# A minibinder for ribosomal protein uS5

A helical proline, set among isoleucines and beside strands that carry both hydrophobic and charged side chains, marks this site on small ribosomal subunit protein uS5. Its partner here is a 66-residue minibinder. All structures are predicted, and effects on binding are judged from those models rather than measured.

Target sequence: MQFNKRIDANQLDMKEQVVDIRRVTKVVKGGRNFRFAALVVVGDENGHVGVGTGKAMEIPDAIRKGIQAAKKNLLLVPTVGTTVPHEVIGHFGAGNVLIMPAKEGTGIIAGGPVRAVLELAGIKDVRAKSLGTNNSRNMVSATMDGLRQLKRAEDVAKLRGKSVEELLG

Starting binder: DEEEPFTRQDVLNYYGQFVRVMEGNPDAQRRLREKLQEVLASPLSNDERIMELIKLYMQLRREARQ

Folding the sequences together gives this model.
């Protein structure tokens, strides 16, 4: 089990964003049948963000399923003020996403799929760059992997023998 | 399973799905129709047109919850 404590998304003011929609054709007896796969990011813009995929015969249903899946995979992202505590690289498949702290006022400097995750997580100042694939699934999953690696500022300061103020510079 | 790019007919079909979900909300249906006309007149690809429709649909969905 990847979660020590479950986050109850029903008690959060969640916003949703569809990052990608694909039609997947399945060959069946008598012809072709297809479904939609919706890649959805949900977040409260206050530290909680999740990613999920929904599949259905109609796009609205796929989106609804994607939202529910994302709500079951929420991550609480540690932040320092309006940014992330330290630099990380997230990995998923061919996806590699570098996430770097930024000064207040910088905004979110990131490509669309990566930006959706960071924005819904509530990070206001950050730089991120995809280093490999342009596949939205891999970019979003790699961003989530990067956010999962983030340590609280107090924990980073302890590891480096510095105060939190010294890390923020 | 096999992924295929969306066709123009796909754009129309999925617009219809969004309108059906918005049954009883004539303002939302009007906004969807206006968006459809906009994206069909644009140089966007069909994949891009569908994403623009989804973006509006998600906005309308959120407005309906409020």
């Amino acid at each position: 089990m990847q979660f020590n404590k479950r986050i109850d998304a029903n008690q959060l003011d969640m916003k949703e964003q569809v990052v990608d929609i694909r039609r997947v054709t399945k060959v069946v007896k008598g012809g072709r049948n297809f479904r939609f796969a919706a890649l959805v990011v949900v977040g409260d813009e206050n530290g909680h963000v999740g990613v999920g995929t929904g599949k259905a015969m109609e796009i609205p249903d796929a989106i609804r399923k994607g939202i529910q899946a994302a709500k079951k995979n929420l991550l609480l992202v540690p932040t320092v003020g309006t940014t992330v505590p330290h630099e990380v690289i997230g990995h998923f498949g061919a996806g590699n996403v570098l996430i770097m702290p930024a000064k207040e006022g910088t905004g979110i400097i990131a490509g669309g799929p990566v930006r959706a995750v960071l924005e819904l997580a509530g990070i206001k100042d950050v730089r991120a760059k995809s280093l490999g694939t342009n596949n939205s699934r891999n970019m979003v999953s790699a961003t989530m992997d990067g956010l999962r690696q983030l340590k609280r500022a107090e924990d980073v300061a302890k590891l480096r023998g510095k105060s939190v103020e010294e890390l923020l510079g | 399973d096999e992924e295929e790019p969306f066709t123009r007919q796909d754009v129309l079909n999925y617009y219809g799905q969004f309108v059906r979900v918005m049954e009883g909300n004539p303002d939302a249906q009007r906004r969807l129709r206006e968006k459809l006309q906009e994206v069909l007149a644009s140089p966007l690809s069909n994949d891009e047109r569908i994403m623009e429709l989804i973006k509006l649909y998600m906005q309308l969905r959120r407005e309906a919850r409020q």

The binder's N-terminal loop lies along target R22 to T25, helix 1 meets target E58, I59 and P60, and helix 3 crosses target E16, V18, I21 and I63. Each design is compared with its parent, the best design so far. Residues belong to the binder unless marked as the target's.

## The helices and their flanking contacts

With Q17W and I54F, predicted affinity is sharply down. In the parent, Q17 of helix 1 rests against target E58 and P60 and hydrogen-bonds to the backbone of target I59, while I54 of helix 3 fits against target V18, I21 and I59. The mutant cannot be placed reliably on the target. Either aromatic ring might crowd the interface, but their effects cannot be separated.

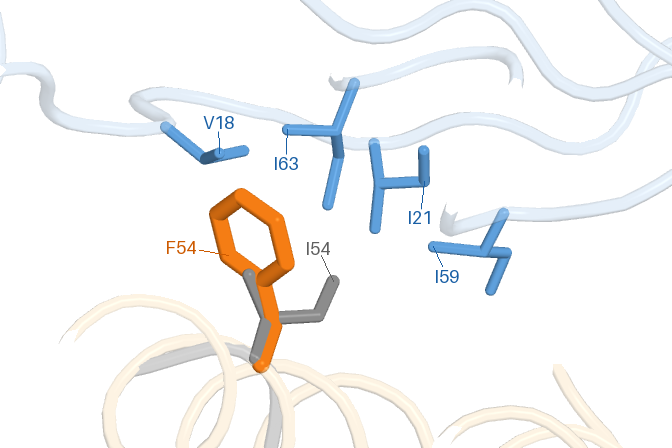
I54F laid onto the parent's pose near target V18, I21, I59 and I63, with the old side chain gray, the new one orange and target residues blue. Throughout, dashed lines are the polar contacts of just the one model drawn; some don't hold up in repeat predictions, and the text doesn't count them.

Following E4H and Q17R, predicted affinity decreases greatly relative to the parent. The loop's E4 forms salt bridges with target R23 and R32, whereas the mutant has no dependable binding geometry. Both designs so far replace Q17, which suggests, without proving, that its hydrogen bond matters.

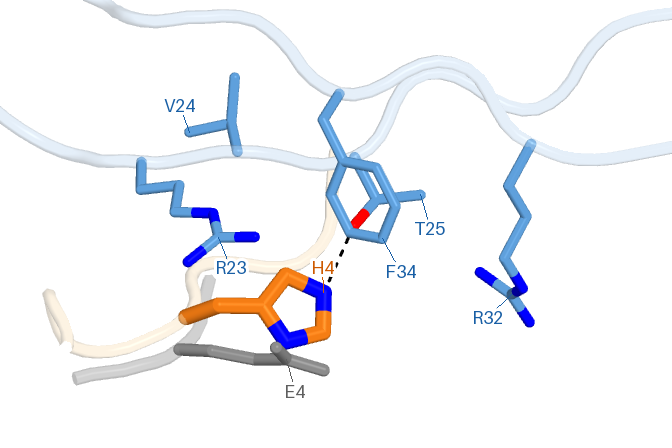
E4H beside target R23, T25, R32 and F34.

R65Y is predicted to be neutral for binding. The salt bridge from the end of helix 3 to target E16 disappears and tyrosine finds no lasting partner, while E4 gains a hydrogen bond to target T25. This peripheral charge pair appears dispensable, and the parent is kept.

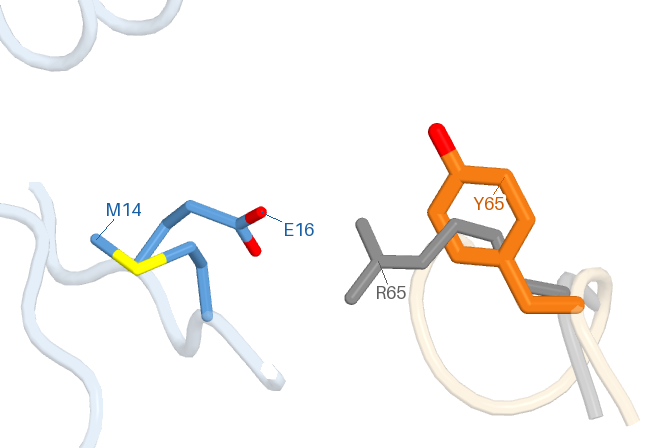
R65Y beside target M14 and E16.

With M58S, modelled affinity is down. Methionine extends from helix 3 to target E16, V18 and I63, whereas serine only grazes target E16 and V18. A short polar side chain probably leaves this largely hydrophobic patch poorly covered.

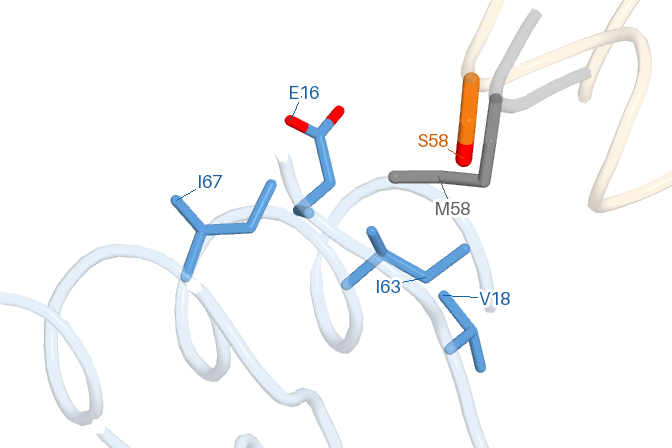
M58S with target E16, V18, I63 and I67.

## The N-terminal loop and the helical tyrosines

Computed affinity for the target decreases following E4L and Y14R. L4 trades glutamate's salt bridges for a backbone hydrogen bond with target R23 and contact with target F34. In helix 1, R14 lies against target F36 and I59, as tyrosine does. A charge beside these hydrophobic residues may be costly, though this design does not isolate it.

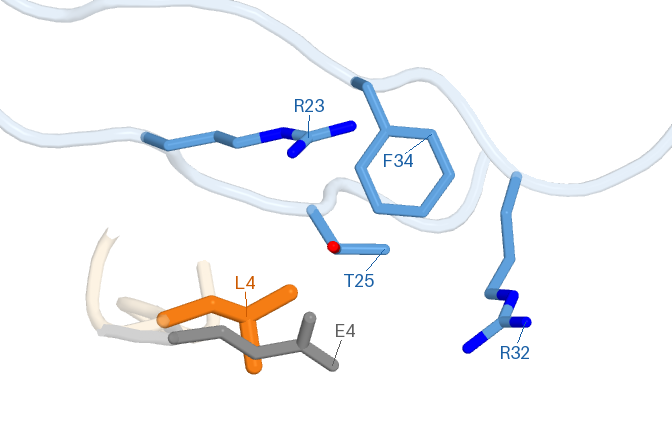
E4L with target R23, T25, R32 and F34.

The predicted effect of D1E with E4V is neutral. Position 1 leaves target V24 and just brushes target T25, while V4 gives up the salt bridges for glancing contact with target R23, T25 and F34. The original contacts seem to contribute little.

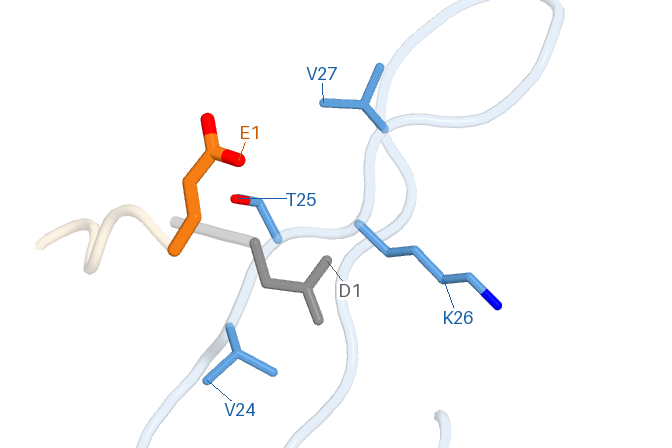
D1E near target V24, T25, K26 and V27.

F6M leaves predicted affinity flat. Methionine occupies phenylalanine's place against target I21, R22, R23 and F36, and I50 gains contact with target I59. A flexible hydrophobic chain can apparently stand in for the ring.

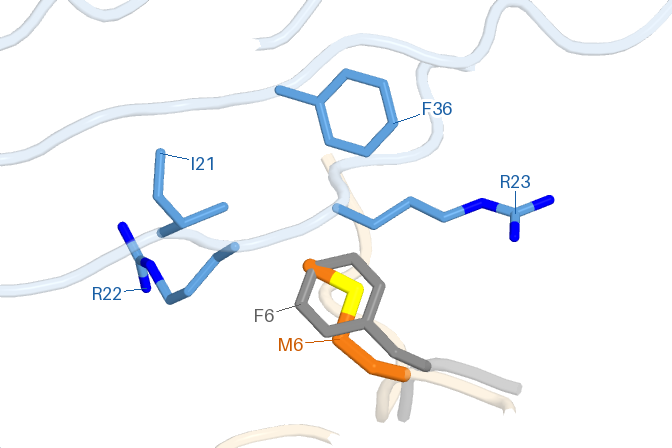
F6M among target I21, R22, R23 and F36.

Following E4D and Y57L, expected affinity decreases relative to the parent. The shorter D4 scarcely reaches target R23, and L57 in helix 3 loses tyrosine's contacts with target P60 and I63. F6 also slips from target I21 and R22, although R62 gains a hydrogen bond to the backbone of target E16. Lost reach at either mutated position could be responsible.

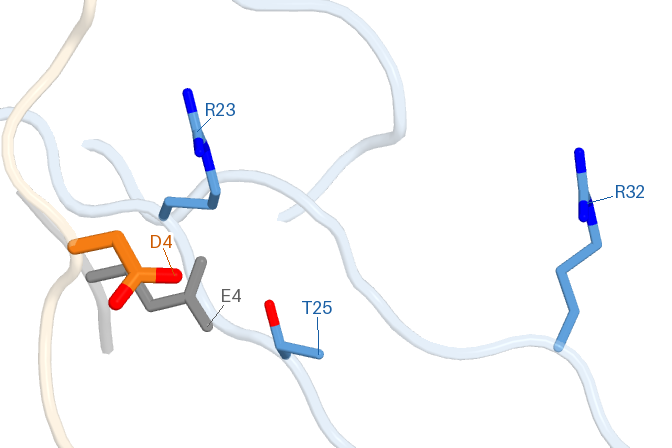
E4D beside target R23, T25 and R32.

E4Q is computed to be neutral for binding. Glutamine keeps glutamate's length without its charge and makes no persistent target contact. This single mutation suggests that the salt bridges to target R23 and R32 add little, as is common for charge pairs exposed to water.

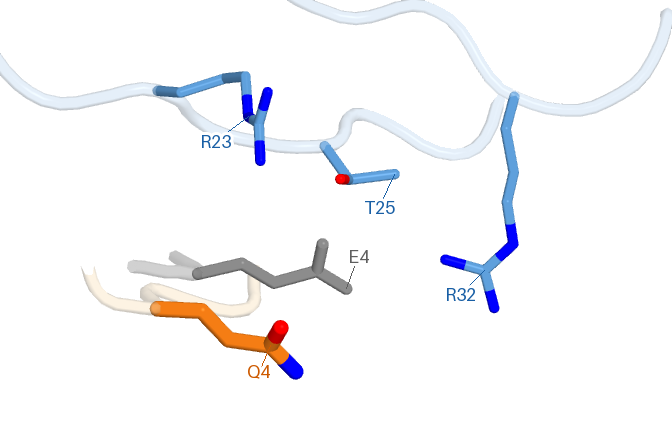
E4Q beside target R23, T25 and R32.

With E2P, predicted affinity is up, and this design replaces the starting binder as the parent. E2 makes a backbone hydrogen bond with target T25 and a salt bridge with target R32. Proline holds no steady contact, and F6 loses its packing against target I21 and R22, so the contacts do not explain the gain. Proline's restricted backbone may reduce the cost of ordering the loop.

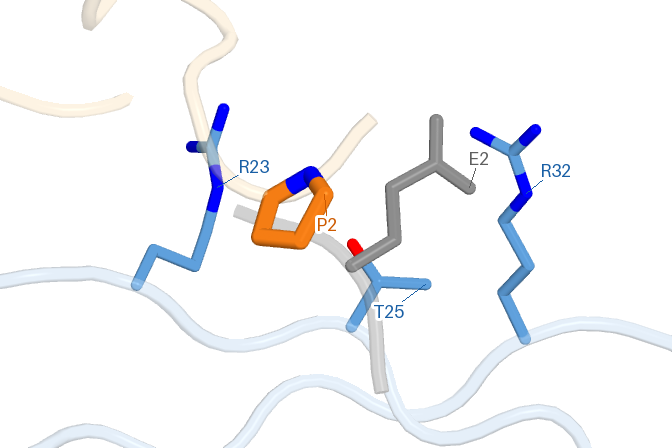
E2P near target R23, T25 and R32.

Predicted affinity increases greatly following E4L and Y14T, and both pass into the new parent alongside E2P. Position 4 exchanges a salt bridge with target R23 for a backbone hydrogen bond to the same residue. Y14 hydrogen-bonds to target R23 and touches target F36 and I59, whereas T14 keeps only target I59. Meanwhile, F6 gains packing against target I21, R22 and F36.

A smaller, uncharged residue at position 14 may let F6 settle against the strands. E4L also appears in the less favorable Y14R design, which points toward threonine, but the parents differ and neither mutation is tested alone.

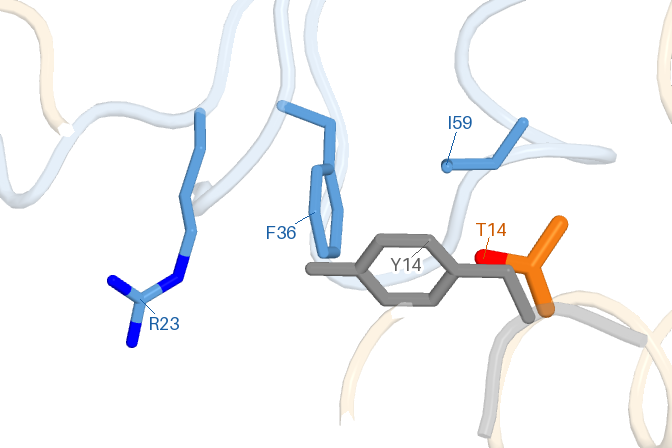
Y14T with target R23, F36 and I59.

## The hydrophobic face of helix 3

F18Y with M58V is predicted to be strongly unfavorable for binding. Y18 in helix 1 retains phenylalanine's contacts with target I59 and P60. V58 keeps target E16 but loses target V18 and I63, and the salt bridge from R61 to target E16 breaks. Valine may be too short, the new hydroxyl may be costly to bury, or both.

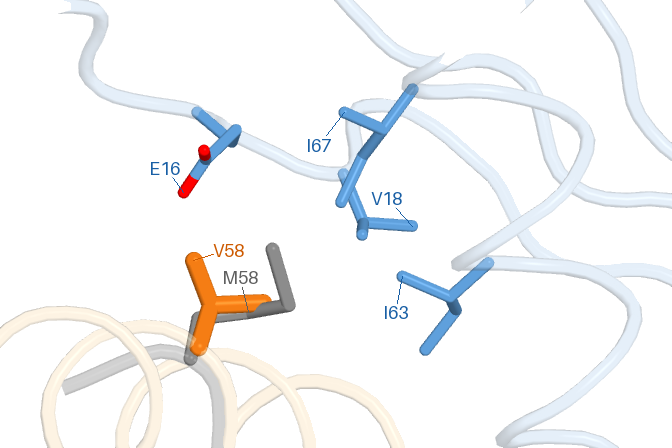
M58V with target E16, V18, I63 and I67.

With Y57F, modelled affinity is flat. Tyrosine rests on target I63, and phenylalanine touches it only lightly. The hydroxyl seems unnecessary, while the earlier design containing Y57L hints that the ring is useful.

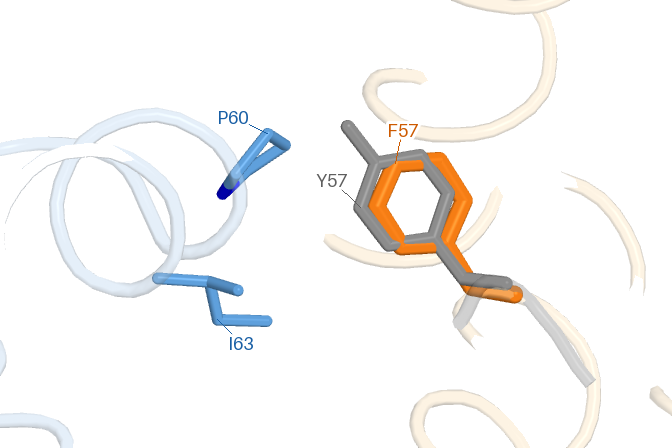
Y57F beside target P60 and I63.

Following I50Y, computed affinity decreases steeply relative to the parent. Isoleucine only skims target I21 and I59, whereas tyrosine presses against both. However, M51 loses target I21 and I54 loses target I63. The larger ring probably makes its own contacts at the expense of its neighbors' fit.

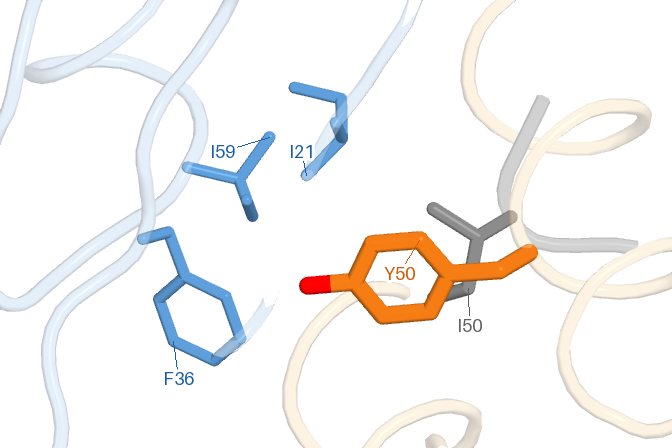
I50Y among target I21, F36 and I59.

The expected effect of M51V on binding is neutral. Methionine lies against target I21, which valine hardly reaches. This contact seems expendable, so its loss alone is unlikely to explain the I50Y result.

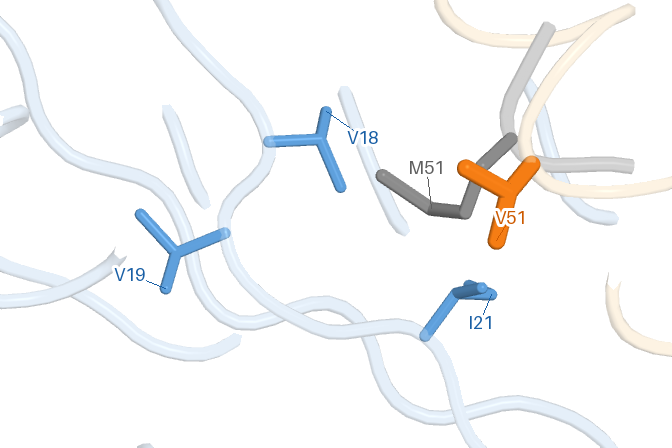
M51V near target V18, V19 and I21.

## The loop and helix 3 along the target strands

L4R leaves predicted affinity flat. Leucine's backbone hydrogen bond with target R23 gives way to a faint contact. Neither that bond nor the leucine side chain therefore appears essential, which strengthens the case for T14 in the earlier gain.

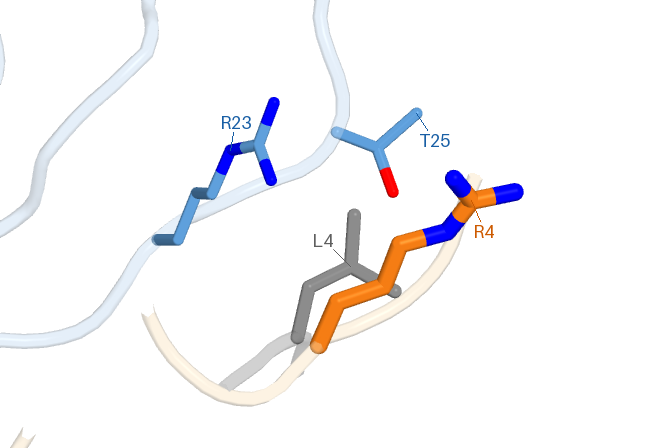
L4R beside target R23 and T25.

Modelled affinity is maintained following E3G and I54T. Glycine gives up the packing and salt bridge with target R22 and merely grazes target R23. T54 keeps target V18 and I21 but loses target I59 and I63, while M51 picks up target D20. Threonine, branched like isoleucine, may preserve enough of the original shape.

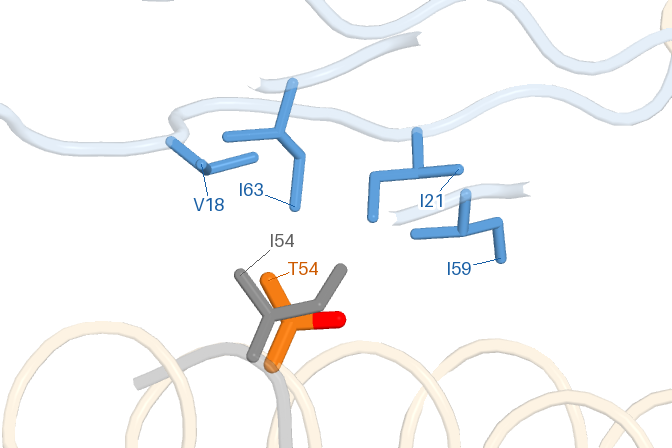
I54T with target V18, I21, I59 and I63.

P5D with M58I is predicted to be neutral for binding, and the parent is kept. Position 5 makes only marginal contact with target R23 in either form, and L4 gains packing there. I58 loses target E16 and I63 but stays against target V18. The serine and valine variants both lack that firm contact, so it may be the important one.

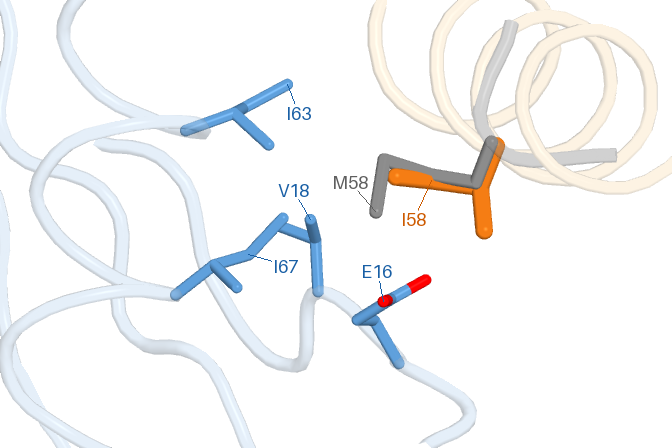
M58I with target E16, V18, I63 and I67.

## The whole interface

The best design carries E2P, E4L and Y14T, and its predicted binding is far better than that of the starting binder.

Final sequence: DPELPFTRQDVLNTYGQFVRVMEGNPDAQRRLREKLQEVLASPLSNDERIMELIKLYMQLRREARQ

Its interface is modelled with confidence. F6 lies against the target strands, with D10 forming a salt bridge to target R23. Helix 1 covers target I59 and P60, with R20 pairing with target E58. Helix 3 spans target V18, I21 and I63 and ends in salt bridges from R61 and R65 to target E16 and from R62 to target D13.

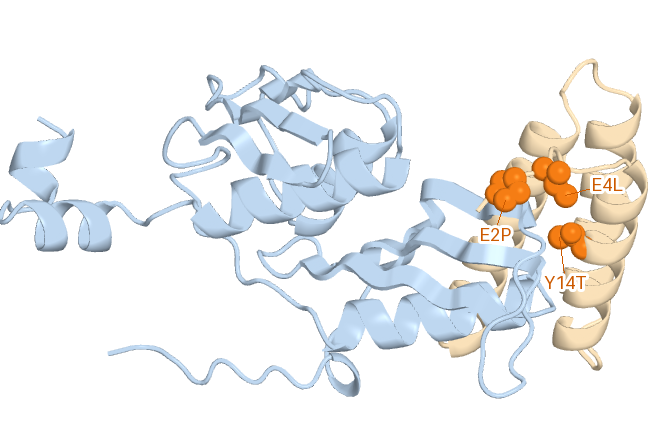
The final complex, with the target pale blue, the binder pale orange and side chains that differ from the start as orange spheres.

The predictions favor a closely fitted hydrophobic surface over target V18, I21, F36, I59, P60 and I63. In the loop, this means phenylalanine or methionine at position 6, supported by proline at 2, while position 4 accepts varied chemistry. In helix 1, they favor a small, uncharged threonine at 14 and retention of Q17 and F18, although all three are tested only in paired mutations. In helix 3, they favor a compact branched residue at 54, an aromatic ring at 57 and a hydrophobic side chain at 58 that reaches target V18.

The clearest changes to avoid are a bulky tyrosine at 50 and a small polar serine at 58. Paired mutations also cast doubt on arginine at 14, large replacements at 17 and 54, tyrosine at 18 and valine at 58. In these models, the fit of the hydrophobic center matters more than the peripheral salt bridges tested.